Biochemist: The target is ThiS from Oceanospirillaceae, a sulfur carrier protein, and the binder is an antibody Fv.
Target sequence: MRLIINGEPYECRVYPGSLLALLQQLGFLSDDATAFSMRFVVALNQHIISSSRYASTALQEDDCIDVLSVITGG
Starting design: VH: QVQLVQSGAEVKKPGASVKVSCKASGYTSTHSWMHWVRQAPGQGLEWIGKIYPAFGIEHFNQKFEDRATLTVDRSTSTVYMELSSLRSEDTAVYYCAKQKGTALAYWGQGTTVTVSS VL: DIQMTQSPSSLSASVGDRVTITCRTSGNAGYLFAWYQQKPGKAPKLLIYNADRLADAVPSRFSGSGSGTDYTLTISSLQPEDFATYYCQHQYGSLWTFGGGTKVEIK

Backbone model:
Amino acid sequence: MRLIINGEPYECRVYPGSLLALLQQLGFLSDDATAFSMRFVVALNQHIISSSRYASTALQEDDCIDVLSVITGG
Amino acid sequence: QVQLVQSGAEVKKPGASVKVSCKASGYTSTHSWMHWVRQAPGQGLEWIGKIYPAFGIEHFNQKFEDRATLTVDRSTSTVYMELSSLRSEDTAVYYCAKQKGTALAYWGQGTTVTVSS
Amino acid sequence: DIQMTQSPSSLSASVGDRVTITCRTSGNAGYLFAWYQQKPGKAPKLLIYNADRLADAVPSRFSGSGSGTDYTLTISSLQPEDFATYYCQHQYGSLWTFGGGTKVEIK
């Protein structure tokens, strides 16, 4: 599965299972998924995905994921 | 074209701290992990930790978690690794490395840190 | 904690030899696995990412294989410039770990 993450190509050899699993693999969330209230938001194909939906959001080939700062300066 | 240029060699006494810089030039992005890896003389590579400069999110090897600090100056595209309470076994070459995808594609030239009395 | 055992720690080989280096992990590393080459006095160089993908400008005599707990780097016909130390590396969660290294020396 090929993805675009923050404008960069990213190759998954195995589908992570969800947006949540991808964010954990990328290092943005802990393995126990407690950090979704952190200082970022996630857009999937320019559509904001709330943190409560990360685990139920599936990914497809060539999906664009943007991890964006909510707080400037930090 | 990405280049990582590290600060120069350091000589420190036990108990001191060292702060190593890593400046990215060429195409650079705050949206990729910057890693720190060290290599003691005659030894293998040891992962210290990583920082995501855009958000300041950090992960550390547990061995270094209480002594290592990673910081970023976004205005100069520079990341820093500080190691406190130095011991002789901290003598090593310290590398910064920029992640691309799932691996460390770009490496700094290394900074030699010597800890001796 | 995932432990990684790289073997052999060193080997001697001649130009033209087929060289095989292995890494085993205590837990499933999947395809988040890479190989690096390092020459004396130089920074490591990425060879293989995602277990079996060749990095840019790496000669096709290098290949990687494996998934799960067993991984292999193969050099099909050793060249003079391949005498170096090789490191495997895996990612488990947010944590990165290098293998102990394999020094490939001229026989």
Where is the site?

Structural biologist: It spans the target's helical Q24 to L26, strand residues Y10, E11, F40, V67 and S69, and loop residues N6, R13, V14, G27, F28 and R39. Numbering is sequential along each chain, and binder residues carry VH or VL. Nothing here is measured in a lab: both the structures and the effects of mutations are computed.

Biochemist: VH Y52, in CDR-H2, hydrogen-bonds to target N6 and rests against F28. Does VH Y52T give the target a stronger partner than the starting design?

Structural biologist: No, a far weaker one is predicted, with no reliable pose. Threonine is probably too short to reach both residues. The start remains the working design.

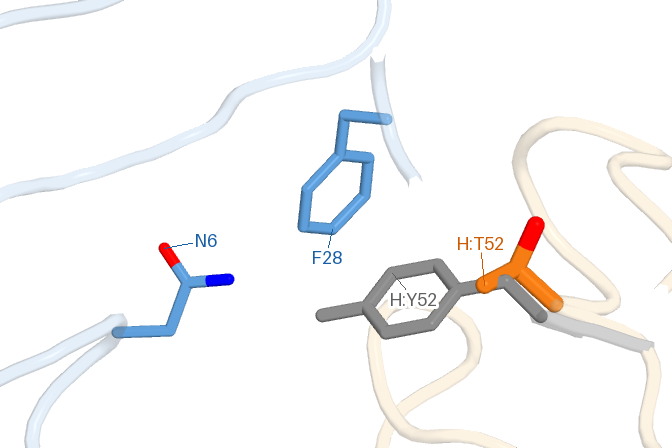
VH Y52T beside target N6 and F28, with the old side chain gray, the new one orange and target residues blue. Each close-up shows one of several predicted models, with close polar atoms joined by dashes; the description keeps to bonds found in a majority of the models.

Biochemist: VH Y27 grazes target E8, VL D52 forms a salt bridge with R13, and VL G93 brushes Q25. Would VH Y27N with VL D52L/G93Y bind more weakly or more strongly?

Structural biologist: More weakly, by the prediction. The new tyrosine meets target Q24 and D31, but the other two hold nothing steadily, and VL Y31 leaves R13 and V14. Losing the salt bridge may contribute, though no mutation is isolated.

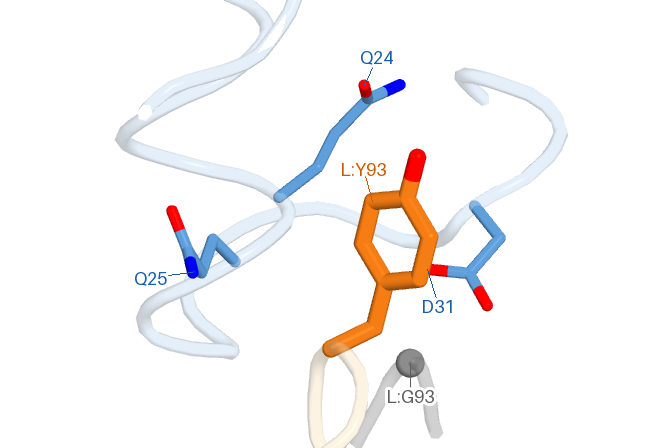
VL G93Y with target Q24, Q25 and D31.

Biochemist: VH W33 lies against target L26 and G27, hydrogen-bonding to the L26 backbone. VH Y52 holds N6 and F28, and VL L32 contacts Q25. True or false: VH W33N/Y52F with VL L32N changes binding very little.

Structural biologist: False; predicted binding deteriorates sharply, and no pose is dependable. The tryptophan's broad ring, the tyrosine's hydroxyl and the leucine's greasy surface go together, so any could be responsible.

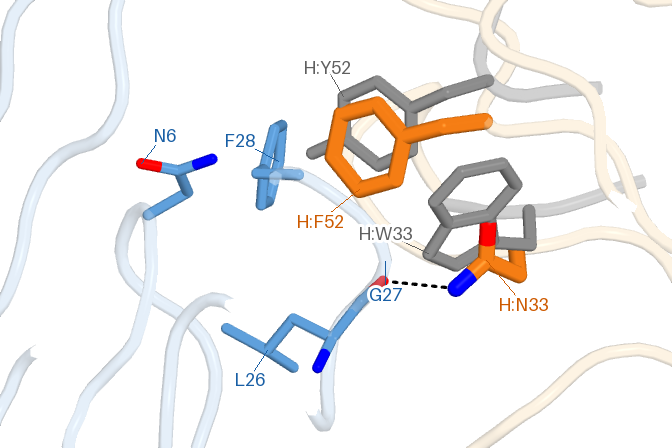
VH W33N/Y52F with target N6, L26, G27 and F28.

Biochemist: VL G30, in CDR-L1, has no steady contact with the target. Does VL G30Y enhance binding?

Structural biologist: Yes, it enhances predicted binding. The tyrosine settles against target V14, presumably covering a hydrophobic surface that glycine cannot reach. This becomes the working design.

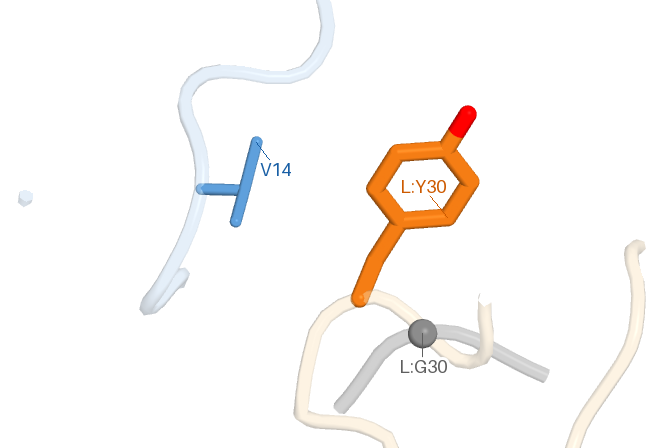
VL G30Y with target V14.

Biochemist: VH H31, in CDR-H1, touches target N6 and hydrogen-bonds to it. True or false: VH H31K would cost some binding.

Structural biologist: False; modelled binding is retained at about the same level. Lysine makes no lasting contact, so the histidine's bond seems dispensable. The working design keeps histidine.

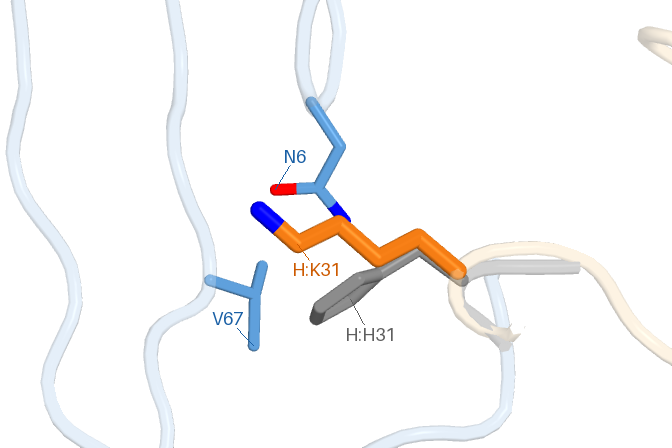
VH H31K with target N6 and V67.

Biochemist: VL S94, in CDR-L3, skims target Q24, G27 and L29. With VL S94I, is binding tightened or loosened?

Structural biologist: Loosened, by the look of the model. Isoleucine presses on target G27, while VH I57 loses F28, and backbone hydrogen bonds from VH F55 to R39 and VL N50 to R13 disappear. The branched bulk may nudge the whole binder out of position.

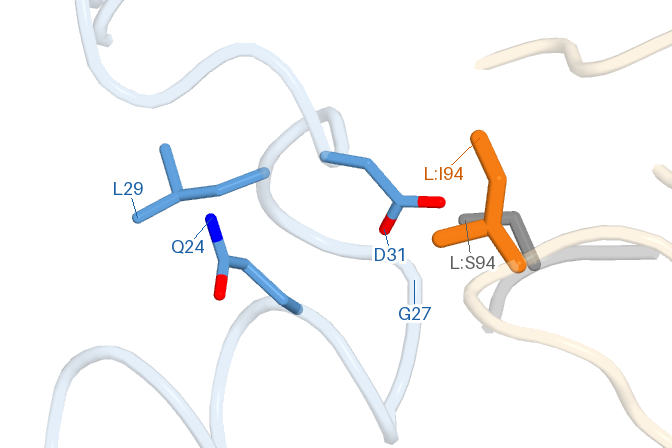
VL S94I with target Q24, G27, L29 and D31.

Biochemist: VH F55 covers target F28, F40 and V67 to S69, with a backbone hydrogen bond to R39. VL D52 pairs with R13. Does VH F55D with VL D52S make a stronger partner?

Structural biologist: No, the model expects a much weaker one and cannot place it confidently. Putting a charge on a largely hydrophobic patch is probably costly, but the salt bridge's acid goes too.

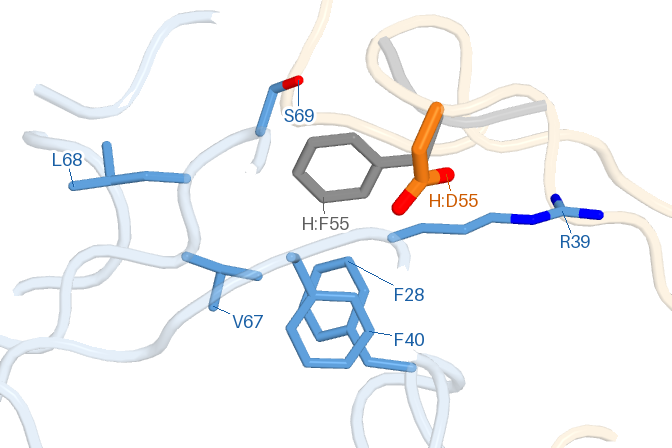
VH F55D laid onto the earlier design's pose, with target F28, R39, F40 and V67 to S69.

Biochemist: Beside that same VH F55, VH A54 makes no steady contact. Would VH A54L/F55V bind more weakly or more strongly?

Structural biologist: More strongly, most likely, in the model. Leucine reaches target S69, and valine sits against R39 and S69. Two aliphatic side chains may fit this edge better than one large ring, though neither earns the credit alone. Both join the working design.

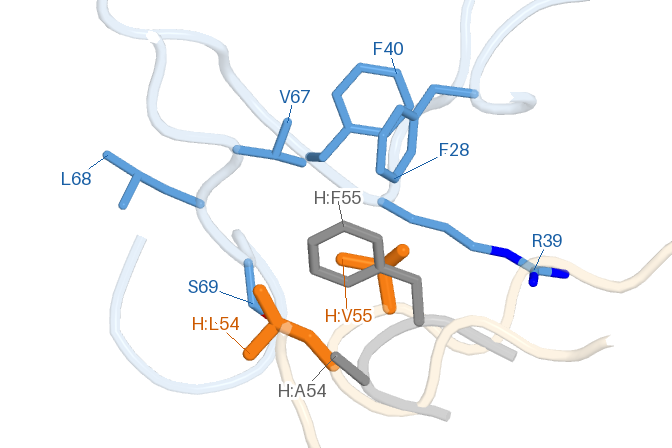
VH A54L/F55V with target F28, R39, F40 and V67 to S69.

Biochemist: Now VH V55 contacts target R39 and S69, and VL L32 still leans on Q25. True or false: VH V55S with VL L32H changes binding very little.

Structural biologist: False; computed binding falls steeply, leaving no trustworthy pose. Both mutations make a nonpolar contact polar, which plausibly makes burial less favorable at either site.

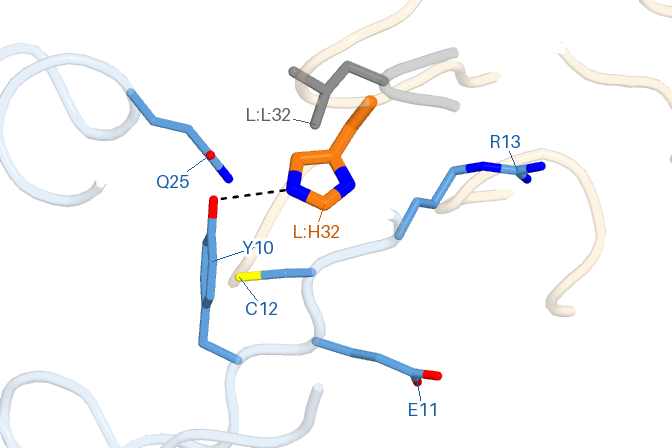
VL L32H with target Y10 to R13 and Q25.

Biochemist: The backbone of VH G56 hydrogen-bonds to target R39, and VH G101, in CDR-H3, grazes Y10. Does VH G56S/G101L enhance binding?

Structural biologist: No, it greatly reduces predicted binding. Serine keeps the bond, and leucine only brushes target P9 and Y10. VL N50 loses its hydrogen bond to the E11 backbone, and VL R53 stops packing against R13. Either loop may need glycine's small size or flexibility.

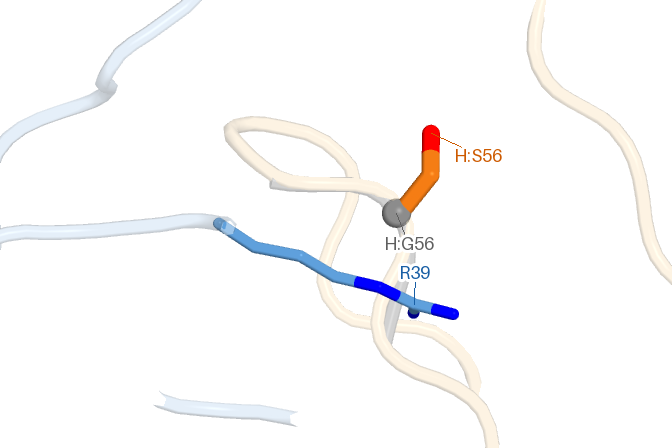
VH G56S with target R39.

Biochemist: VH G101 is again just touching target Y10. VL Y31 lies on R13 and V14, while VL R53 bridges to E11 and sits against the like-charged R13. True or false: VH G101I with VL Y31F/R53T would cost binding.

Structural biologist: True, much of the predicted binding is lost. Isoleucine does pack against target Y10, but phenylalanine keeps only R13, and threonine scarcely reaches it. Losing the E11 salt bridge and the V14 contact may outweigh any relief from repulsion.

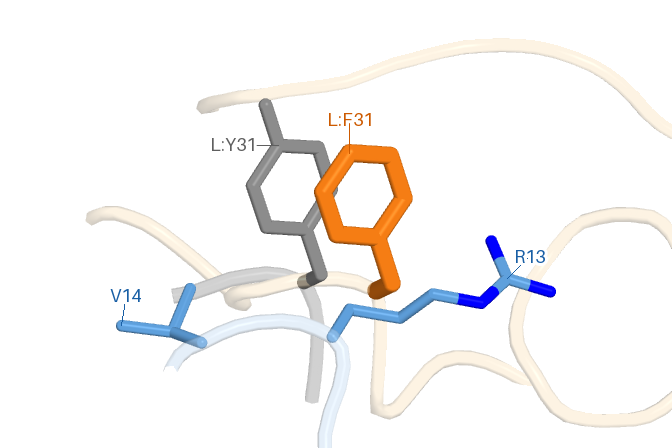
VL Y31F with target R13 and V14.

Biochemist: VH H31 rests on target N6, and VH V55 on R39 and S69. With VH H31K/V55D, is binding tightened or loosened?

Structural biologist: Greatly loosened, the prediction suggests, with no settled pose. VH H31K alone is neutral in the earlier trial, so suspicion falls on aspartate. Even near target R39, this position seems to need a nonpolar side chain.

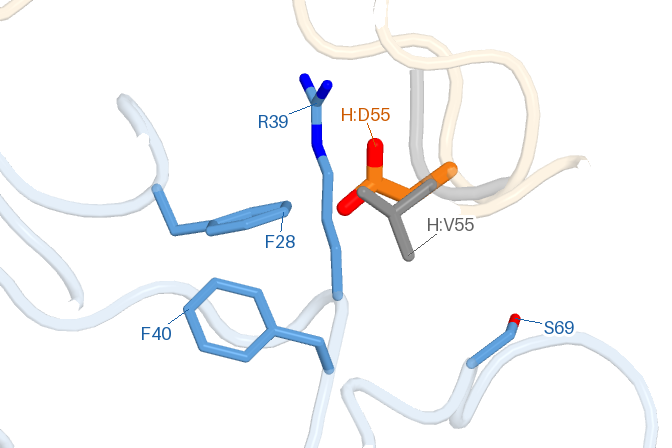
VH V55D laid onto the earlier design's pose, with target F28, R39, F40 and S69.

Biochemist: VH Y52 engages target N6 and F28, VL Y30 now only brushes V14, and VL S94 skims Q24 and G27. Does VH Y52R with VL Y30F/S94L make a stronger partner?

Structural biologist: No, a far weaker one is expected, in a different pose. Arginine bonds to the target's N6 backbone and forms a salt bridge with D66, phenylalanine meets V14 and Q25, and leucine meets F28 and M38. These contacts apparently fail to replace the original arrangement.

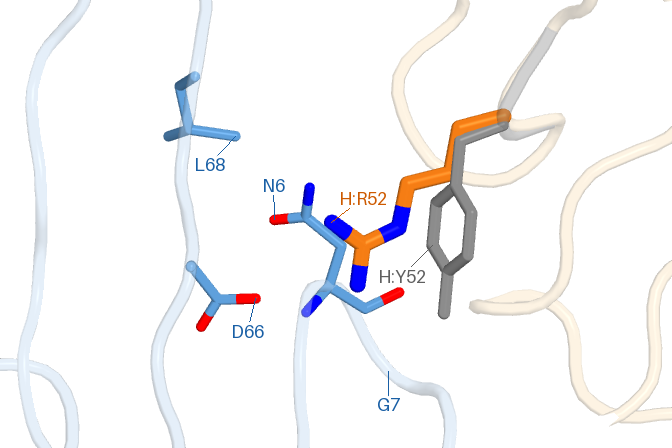
VH Y52R with target N6, G7, D66 and L68, the old binder laid onto the new pose.

Biochemist: VH L54 contacts target S69, VH T102 sits on Y10, and VL D52 pairs with R13. Would VH L54Y/T102P with VL D52P bind more weakly or more strongly?

Structural biologist: Far more weakly, according to the model. Tyrosine adds target L68, but VH P102 hardly touches Y10, VL P52 meets R13 without a salt bridge, and VH I57 loses F28. The prolines may also distort their loops.

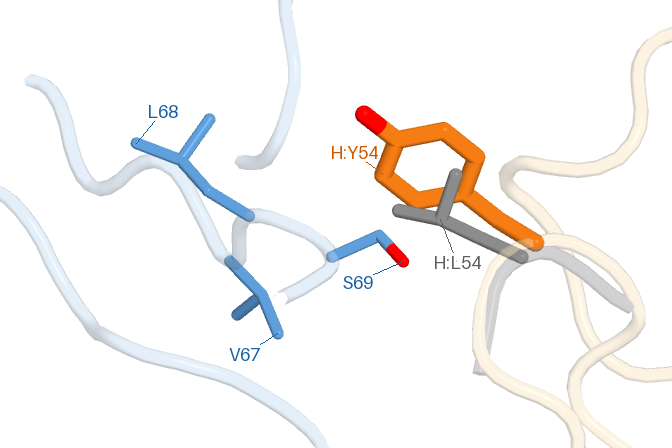
VH L54Y with target V67, L68 and S69.

Biochemist: VH I57 nestles against target F28 and F40. True or false: VH I57E changes binding very little.

Structural biologist: False; predicted binding deteriorates severely, and no convincing pose emerges. Glutamate would probably have to shed water against two aromatic rings, with little in return.

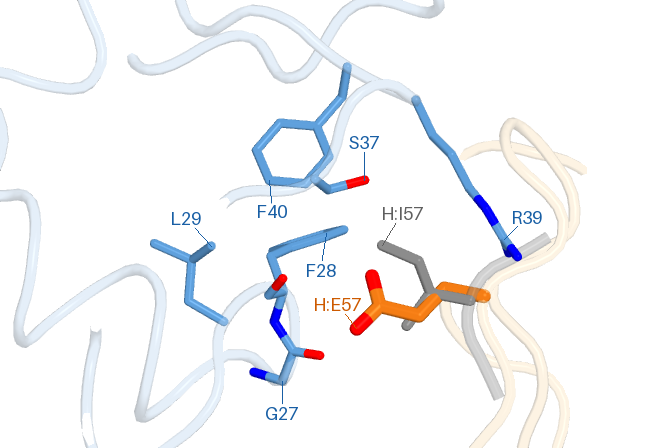
VH I57E laid onto the earlier design's pose, with target G27 to L29, S37, R39 and F40.

Biochemist: VH H31 touches target N6, while VH A103 and VL Y92 have no steady target contact. Does VH H31K/A103R with VL Y92S enhance binding?

Structural biologist: Yes, it enhances modelled binding. Lysine lies against target N6, arginine holds nothing steadily, and serine grazes Q25. Some contacts even vanish, including VL Q91's hydrogen bond to the Q25 backbone, so the contacts do not explain the gain. All three mutations are kept.

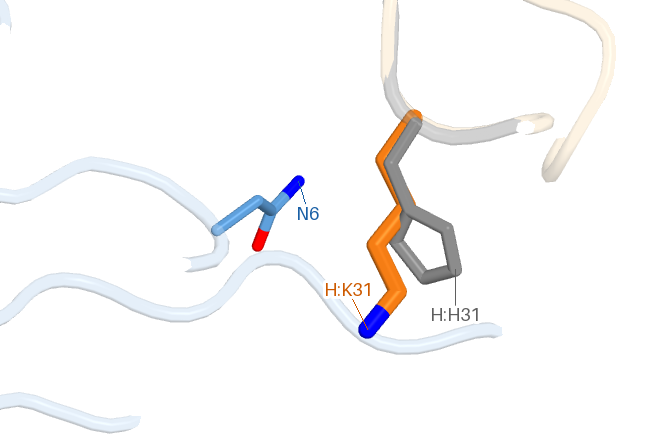
VH H31K with target N6.

Biochemist: Which design is best overall?

Structural biologist: That one, carrying VH H31K/A54L/F55V/A103R and VL G30Y/Y92S. It is predicted to bind far better than the start, with a confidently modelled interface.
Final design: VH: QVQLVQSGAEVKKPGASVKVSCKASGYTSTKSWMHWVRQAPGQGLEWIGKIYPLVGIEHFNQKFEDRATLTVDRSTSTVYMELSSLRSEDTAVYYCAKQKGTRLAYWGQGTTVTVSS VL: DIQMTQSPSSLSASVGDRVTITCRTSGNAYYLFAWYQQKPGKAPKLLIYNADRLADAVPSRFSGSGSGTDYTLTISSLQPEDFATYYCQHQSGSLWTFGGGTKVEIK

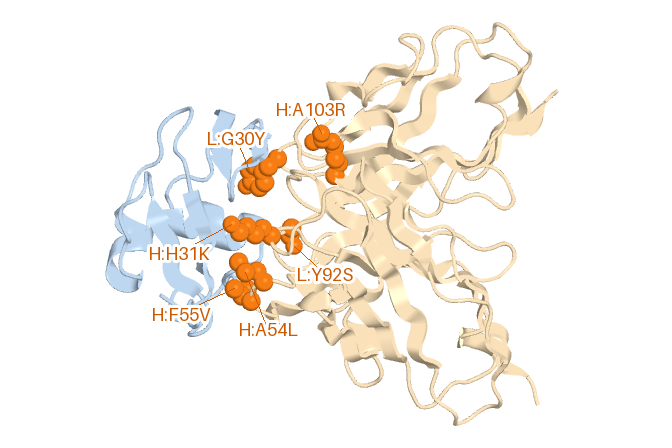
The final complex, with the target pale blue, the binder pale orange and side chains that differ from the start as orange spheres.

Biochemist: What does this target want from a binder?

Structural biologist: The predictions favor a largely hydrophobic CDR-H2: tyrosine at VH 52 for target N6 and F28, isoleucine at VH 57 for F28 and F40, and the leucine and valine pair at VH 54 and 55 near S69 and R39. Tyrosine at VL 30 helps by reaching V14.

The best design also keeps VH W33 along target L26 to F28, VL Y31 on R13 and V14, VL L32 on Q25, and salt bridges from VL D52 to R13 and VL R53 to E11. These change only alongside other mutations, so their individual importance is less certain. VH 31 accepts histidine or lysine.

The predictions argue against acids at VH 55 or 57, shortening VH Y52 and adding bulk at VL 94, and more tentatively against replacing the glycines at VH 56 and 101.